Student: The target is an AbiV family abortive infection protein from Cnuibacter physcomitrellae.

Target sequence: MAELQQSQRVAFVVEADAAGSLLRDARYLISRMRYAVNDVHSVLAVGSIGVEKLLKLSLGAARLRDGSPWPQLSELKKVGHGVEALDQTVRAELEAGIVDATRPHQIRDALNELDADSTWPRMVAAFDNYGRSGRFHFLNWLADGPDSASSPFGEWQDLETHVAHERPELALAWRSADASDRAEARSTTNEIALRSLATWQAALYAGWRNGAFGDLAQQSSSAIKPE

Starting nanobody sequence: QVQLQESGGGLVQPGGSLRLSCAASGSLFELYTMGWYRQPPGKQREWVATITGRGTKIYADSVKGRFAISRDNAKNTVYLQMNDLKPEDTAVYYCNAWLGKDTSWGQGTQVTVSS

Modelled complex:
């Protein structure tokens, strides 16, 4: 009993460090994107794993907060790699934990910023697609022929199209004959995307730091601080 | 494989302080998650504190606020600063290095808090 709890605590903090590192690397990869068709695969690979780790850690921390054991392997298998639904579940656990948070306004402010971010829903959908089946999309086509599933590039292109649709000046810069305007459009698009990921991470960080996911997550919160 | 040697134990009065050190020999120290455990007289070994290679720290409830774990990767050393010591802190303290399936333990250092 106590030895299993000790091993779980060590594993938790080691995984939290890994999640924080992957999310920082995902933001860096986004910031350096030049050609989405070439660069998107590393963003999706690193980002989807980082998002999945942080969400699964948050779910398990909420169970420990509530006096339940860490989720069994069978429960984690049912969740799988579907991070879009898991994000919704973890959001509900965060909101349930606000009542006991040390600074609940910090959590509510972070959630308000996330809810105003129209880019995050498309980003989490892209990570979800990649984690479920999209990472081997064209290998599946070579094996079994084409199907209706979106490619990893297509999901990210939908995200970038959405970003431009909301911002007429950015949409014009993308269509400009001036290469310097298009380079600035690339840079602006990258910054909006990486800030969206950082905003989501900051909401979970606010929850962990303020005790909404219990003591283990609270003590570990520096591991997932967005930088 | 890492080898560990603790030092800094001793006899101290309640309310006093001690600083334990654990010197590691071997390569790859920064990859190890380091910890302190203790075995009180007649009891099982219990976890005290953990520090990851990146410096993330967690503590047992019984020592939170009184003990501070730290590491110096350049010196291959981990520390446990123990403040406001109580008779219940009397134990042999063990340094631990963890890298997944591999676990290494030091020989231990005695801390005695006499009332």
């Amino acid at each position: 009993m106590a030895e299993l709890q000790q091993s779980q605590r060590v594993a938790f903090v080691v995984e939290a460090d890994a999640a924080g590192s992957l999310l920082r690397d995902a933001r860096y990869l986004i910031s350096r994107m030049r050609y989405a068709v070439n660069d998107v695969h590393s963003v999706l690979a690193v980002g989807s794993i980082g998002v999945e780790k942080l969400l699964k850690l948050s779910l398990g921390a909420a169970r420990l907060r509530d006096g339940s054991p860490w989720p069994q392997l069978s429960e984690l298998k049912k969740v799988g790699h579907g991070v879009e639904a898991l994000d919704q579940t973890v959001r509900a656990e965060l909101e349930a934990g606000i009542v006991d948070a040390t600074r609940p306004h910090q959590i509510r402010d972070a959630l308000n910023e996330l809810d105003a971010d129209s880019t995050w829903p498309r980003m989490v959908a892209a990570f979800d697609n990649y984690g479920r089946s999209g990472r081997f999309h064209f290998l599946n086509w070579l094996a079994d022929g084409p199907d209706s599933a979106s490619s990893p590039f297509g999901e990210w292109q939908d995200l970038e199209t959405h970003v431009a649709h909301e911002r007429p000046e950015l949409a014009l810069a993308w269509r400009s004959a001036d290469a310097s305007d298009r380079a600035e459009a690339r840079s602006t698009t990258n910054e909006i995307a990486l800030r969206s990921l950082a905003t989501w991470q900051a909401a979970l960080y606010a929850g962990w730091r303020n005790g909404a996911f219990g003591d283990l997550a609270q003590q570990s919160s520096s591991a997932i601080k967005p930088e | 494989q890492v080898q560990l040697q603790e030092s800094g134990g001793g006899l101290v009065q309640p309310g006093g302080s001690l600083r334990l050190s654990c010197a590691a020999s071997g390569s790859l120290f920064e990859l190890y998650t380091m910890g302190w455990y203790r075995q009180p007289p007649g009891k099982q070994r219990e976890w005290v504190a953990t520090i990851t290679g990146r410096g993330t720290k967690i503590y047992a409830d019984s020592v939170k606020g009184r003990f501070a774990i730290s590491r110096d990767n350049a010196k291959n050393t981990v520390y446990l600063q123990m403040n406001d010591l109580k008779p219940e802190d009397t134990a042999v303290y063990y340094c631990n290095a963890w890298l997944g399936k591999d676990t290494s333990w030091g020989q231990g250092t005695q801390v005695t808090v006499s009332s």

Tutor: All the structures and binding effects here come from computation rather than measurement.

Student: Numbering sequentially along each chain, the first variant has the binder mutations T50V, R54Y and I58K. What happens?

Tutor: Thr50 rests on the target's Val10, and Ile58 on its Arg9, Val13, Leu216 and Gln219. Arg54 hydrogen-bonds to the target's Ser21 and Asp17 backbone. The variant is predicted to bind worse, so the starting design remains the incumbent. No reliable binding arrangement emerges. A lysine beside the target's positive Arg9 and nonpolar Val13 may be unfavorable, but the mutations cannot be judged separately.

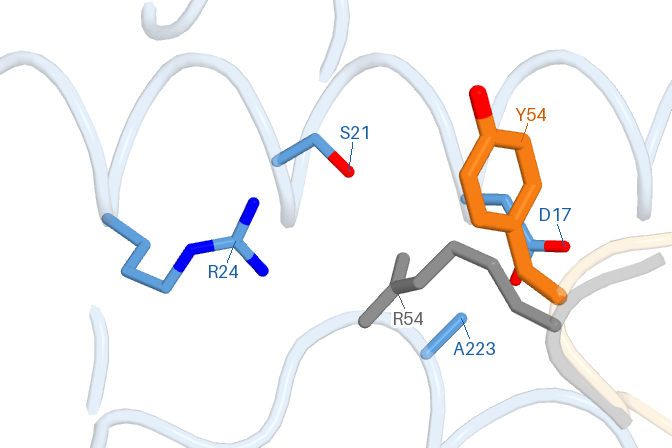
R54Y is overlaid on the earlier pose, with the old side chain gray, the new one orange, and target residues Asp17, Ser21, Arg24 and Ala223 blue. In every panel, a dashed line is a polar contact in that particular model; some don't hold up in repeat predictions, and the text doesn't count them.

Student: What about W98V, in CDR3?

Tutor: Trp98 lies against the target's Val10 and Val14. The predicted effect is neutral, and the incumbent stays. Val98 makes no consistent contact, which suggests that the large ring contributes little overall.

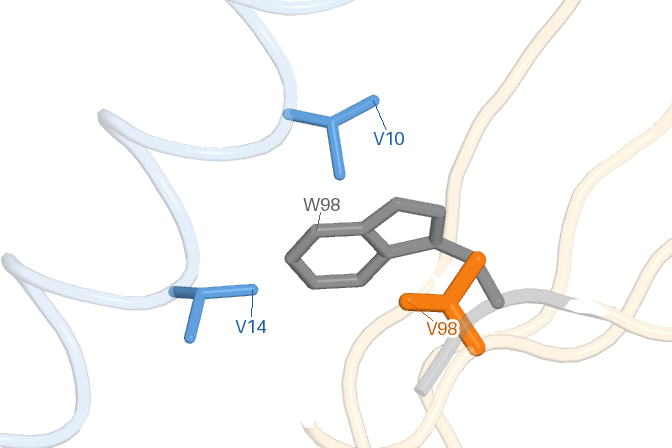
W98V is shown with target residues Val10 and Val14.

Student: And R54S with Y59L?

Tutor: Arg54 reaches the target's Asp17 and Ser21, while the backbone of Tyr59 hydrogen-bonds to target Gln219. This pair scores below the incumbent, and its placement on the target is uncertain. Serine may be too short to replace arginine's interactions, though Y59L could also be responsible.

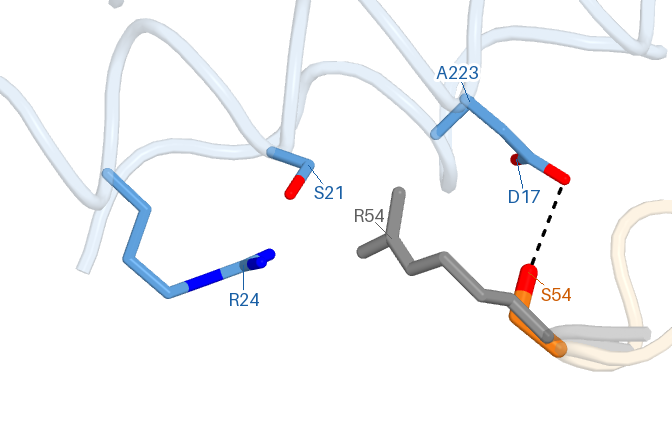
R54S is shown with target residues Asp17, Ser21, Arg24 and Ala223.

Student: How do T52S, R54K and W98V fare together?

Tutor: Thr52 touches the target's Val13 and Asp17, hydrogen-bonding to the latter. Arg54 engages target Asp17 and Ser21, and Trp98 covers target Val10 and Val14. The variant is predicted to bind better and becomes the incumbent, carrying all three mutations forward.

Ser52 keeps the Val13 contact and the Asp17 hydrogen bond. Lys54 loses the bond to Asp17's backbone but keeps the one to Ser21, and it remains near the target's like-charged Arg24. Val98 touches Val10. Elsewhere, binder Tyr37 gains hydrogen bonds to target Gln6 and Arg9, and binder Asn96 also bonds to Gln6, while binder Thr33 leaves Val14 and binder Trp47 leaves Gln6. Smaller side chains may let the nanobody settle differently, though no single mutation can take the credit.

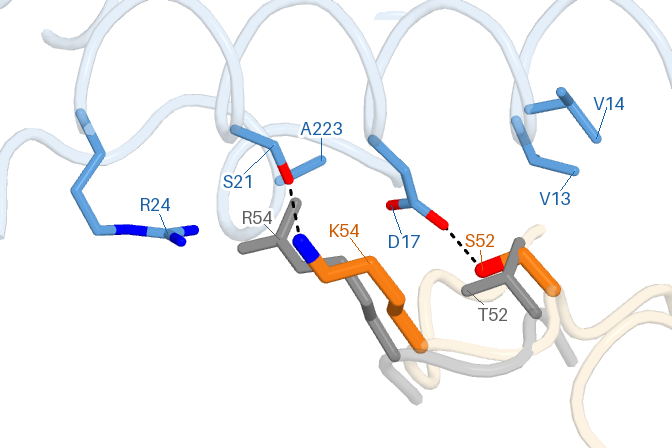
R54K and T52S are shown with target residues including Val13, Asp17, Ser21 and Arg24.

Student: What do K54H, I58K and N96L do?

Tutor: Lys54 bonds to the target's Ser21 and Asn96 to its Gln6, while Ile58 sits among its Arg9, Val13, Leu216 and Gln219. The predicted effect is strongly negative. There is no dependable model of the complex, but leucine lacks asparagine's hydrogen-bonding amide, and I58K again brings a charge to a largely nonpolar spot. Either could matter, as could the histidine.

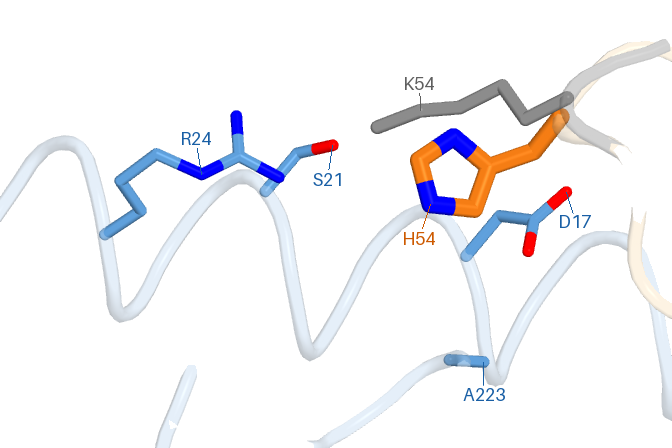
K54H is overlaid on the earlier pose beside target residues Asp17, Ser21, Arg24 and Ala223.

Student: What about T33D alone, in CDR1?

Tutor: In the incumbent, Thr33 touches the target's Val10. This mutation is predicted to impair binding severely, and the nanobody has no well-defined position on the target. The likely reason is the cost of stripping water from a carboxylate to press it against a valine-rich helix face.

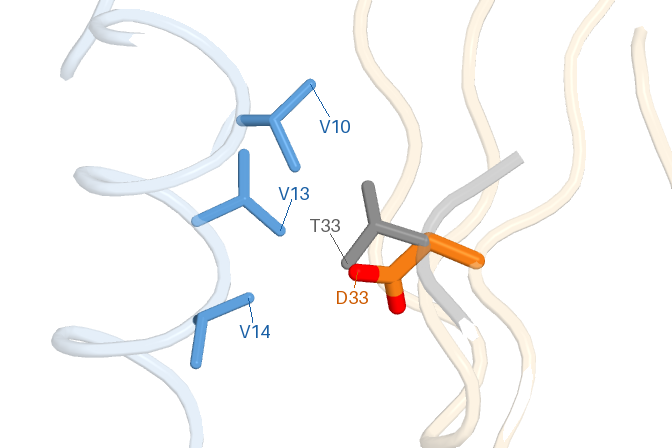
T33D is shown with target residues Val10, Val13 and Val14.

Student: And T33L, K54Q and V98T?

Tutor: Thr33 and Val98 both meet the target's Val10, and Lys54 meets its Asp17 and Ser21. The variant scores far below the incumbent, with no trustworthy contacts to inspect. Leucine might crowd the helix, glutamine removes a positive charge near Asp17, and threonine adds polarity beside Val10. Their effects cannot be separated.

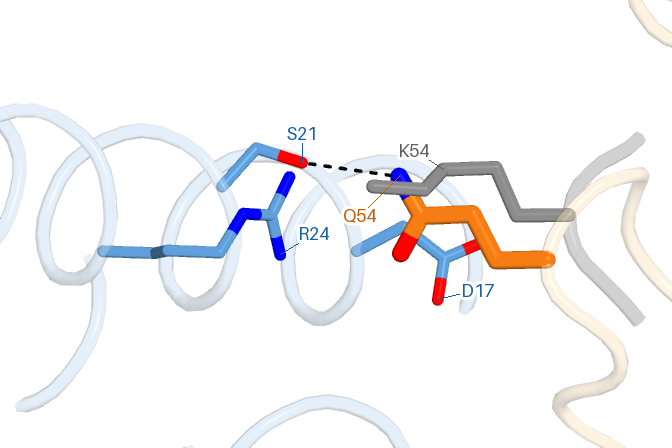
K54Q is shown with target residues Asp17, Ser21 and Arg24.

Student: What happens with M34L and T103E?

Tutor: Met34 has no lasting contact with the target, and Thr103 only grazes its Gln6. The pair is predicted to be harmful. Leu34 likewise stays clear and Glu103 still just brushes Gln6, so the contacts do not explain the loss.

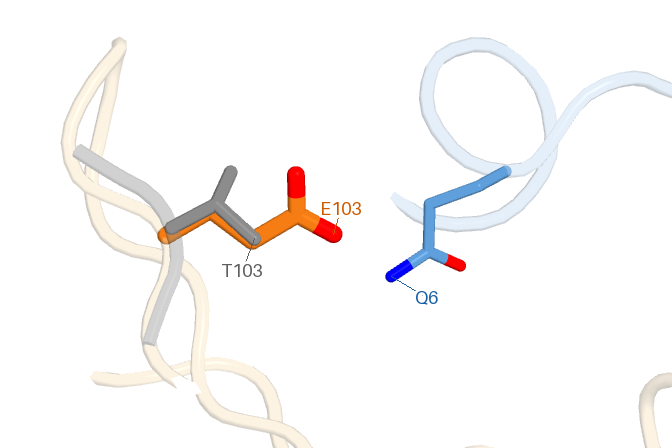
T103E is shown with target residue Gln6.

Student: How about I58V, Y59R and N96L?

Tutor: Ile58 nestles against the target's Arg9, Val13, Leu216 and Gln219. Tyr59 touches that glutamine and bonds to it through the backbone, while Asn96 bonds to target Gln6. This variant is predicted to bind much worse, and no convincing complex emerges. Valine may underfill the space, and arginine adds a charge. N96L also recurs from another large loss, making the Gln6 hydrogen bond a plausible but unproven factor.

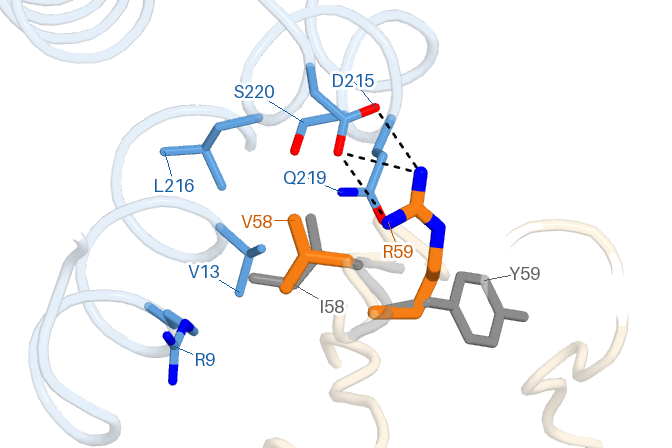
I58V and Y59R are shown with target residues including Arg9, Val13, Leu216 and Gln219.

Student: What is the effect of T33V with G53S?

Tutor: Thr33 leans on the target's Val10, while Gly53 makes no regular contact. The pair is predicted to be harmless but offers no clear gain, so neither is kept. Val33 still touches Val10, and Ser53 stays off the target. Binder Lys64 gains packing against target Asp215, while binder Ile58 parts from target Gln219. Valine closely matches threonine in shape, which probably explains why it is tolerated.

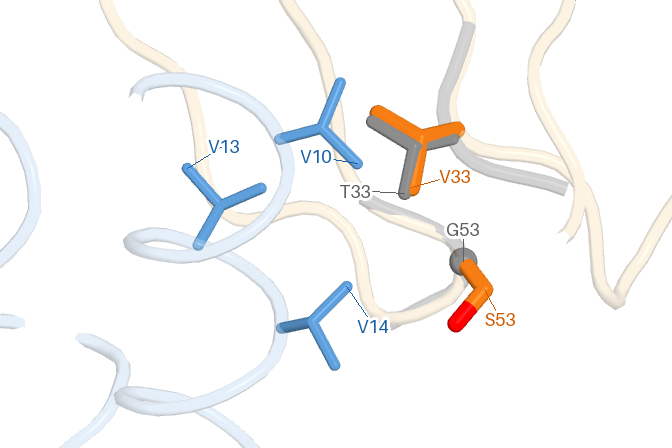
T33V and G53S are shown with target residues Val10, Val13 and Val14.

Student: And T33V with G55S?

Tutor: Again Thr33 starts on the target's Val10, and Gly55 has no stable contact. The predicted effect is positive, and both mutations enter the incumbent. Val33 now reaches target Val13 as well as Val10, while Ser55 gains no consistent partner. Binder Lys64 and Ile58 shift their contacts as in the previous variant.

Replacing a hydroxyl with a methyl should suit this nonpolar patch. However, T33V with G53S is neutral, so the accompanying mutation seems to matter, perhaps through the shape of CDR2.

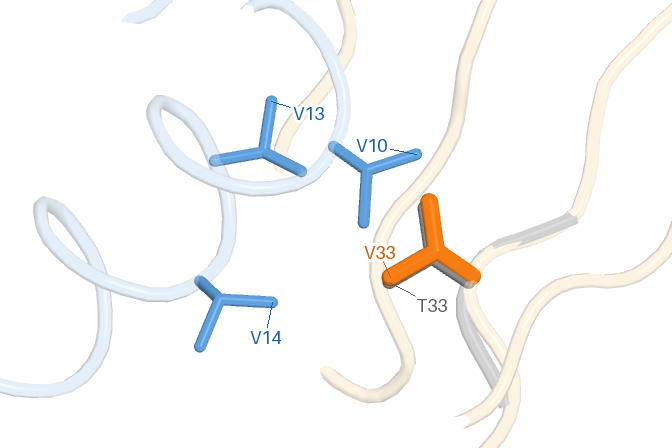
T33V is shown with target residues Val10, Val13 and Val14.

Student: What do K57T and Y59V do?

Tutor: Lys57 only skims the target's Gln219 and Ser220, and Tyr59 both touches and hydrogen-bonds to Gln219. The variant scores about level with the incumbent and is not adopted. Thr57 remains peripheral, and Val59 loses the packing but keeps the backbone bond. Binder Ile58 regains contact with Gln219 as binder Lys64 loses it. A backbone bond needs no particular side chain, which may explain the tolerance, although leucine and arginine at 59 appear in losing combinations.

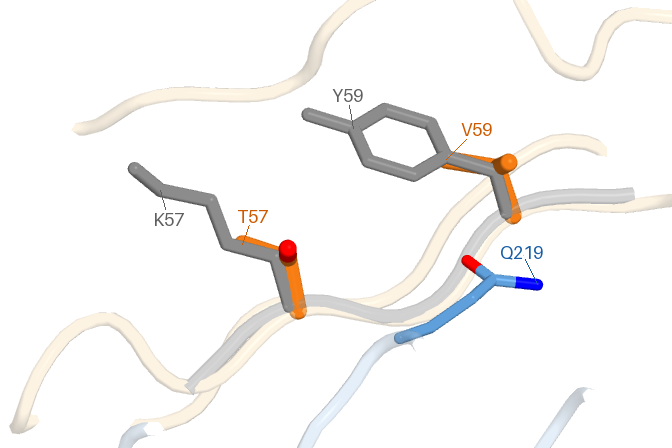
Y59V and K57T are shown with target residue Gln219.

Student: How does V33Y with K54N fare?

Tutor: Val33 fits against the target's Val10 and Val13, while Lys54 lies along its Asp17 and bonds to its Ser21. These mutations are predicted to be very harmful, leaving the binding geometry unresolved. Tyrosine may be too bulky for a site that accepts threonine and valine. Asparagine, shorter than lysine and uncharged, may share the blame.

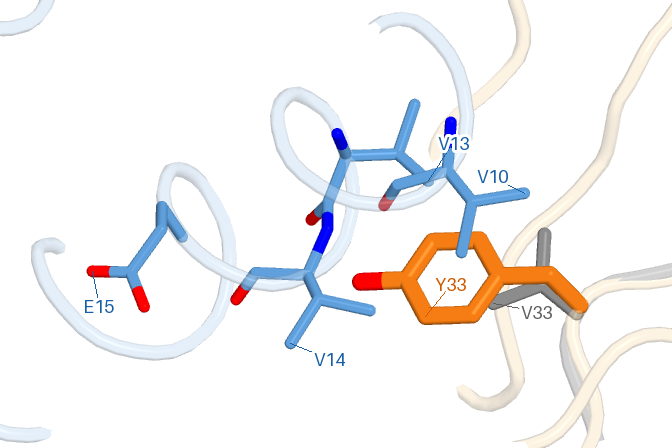
V33Y is overlaid on the earlier pose beside target residues Val10, Val13, Val14 and Glu15.

Student: What about L31K?

Tutor: Leu31, in CDR1, has no persistent contact with the target. The mutation is predicted to improve binding and joins the incumbent. Lys31 has no such contact either, so the interface offers no direct explanation. Lysine might simply suit a water-facing position better.

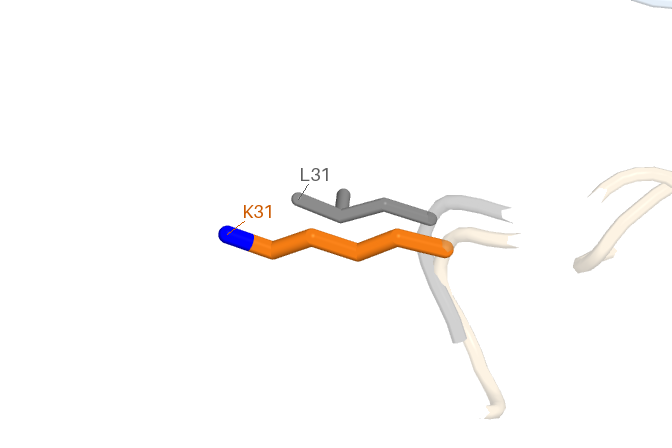
L31K is shown with no target residue near enough to draw.

Student: Which design is best overall?

Tutor: The one carrying L31K, T33V, T52S, R54K, G55S and W98V. It is predicted to bind far better than the starting design, with moderate confidence in its modelled interface.

Its sequence: QVQLQESGGGLVQPGGSLRLSCAASGSLFEKYVMGWYRQPPGKQREWVATISGKSTKIYADSVKGRFAISRDNAKNTVYLQMNDLKPEDTAVYYCNAVLGKDTSWGQGTQVTVSS

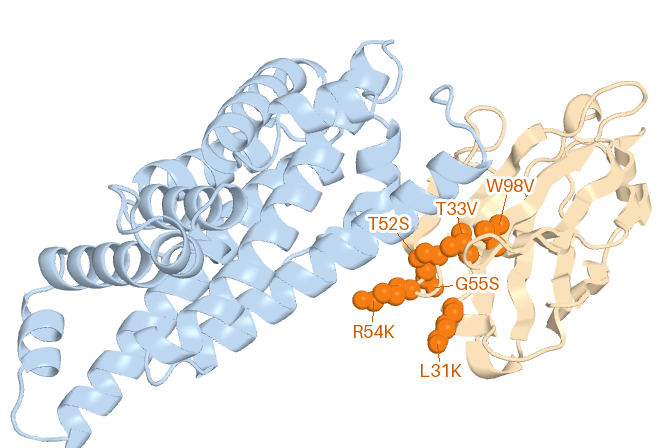
The final complex shows the target in pale blue and the binder in pale orange, with side chains that differ from the start as orange spheres.

Student: So what does this target want from a binder?

Tutor: The predictions favor compact nonpolar side chains against the target's Val10, Val13 and Leu216, supplied by binder Val33, Ile58 and Val98. Polar interactions surround that patch. Binder Ser52 and Thr56 offer hydroxyls to target Asp17, and binder Tyr37 and Asn96 bond to target Gln6, with Tyr37 also reaching target Arg9. The binder's backbone at 59 bonds to target Gln219, and its Lys64 forms a salt bridge with target Asp215.

At binder position 54, a long, positive side chain appears preferred despite the target's nearby Arg24, though every alternative comes with other mutations. The clearest thing to avoid is aspartate at binder position 33. On weaker evidence from combinations, the predictions also disfavor bulky residues at 33, lysine at 58 and leucine at 96.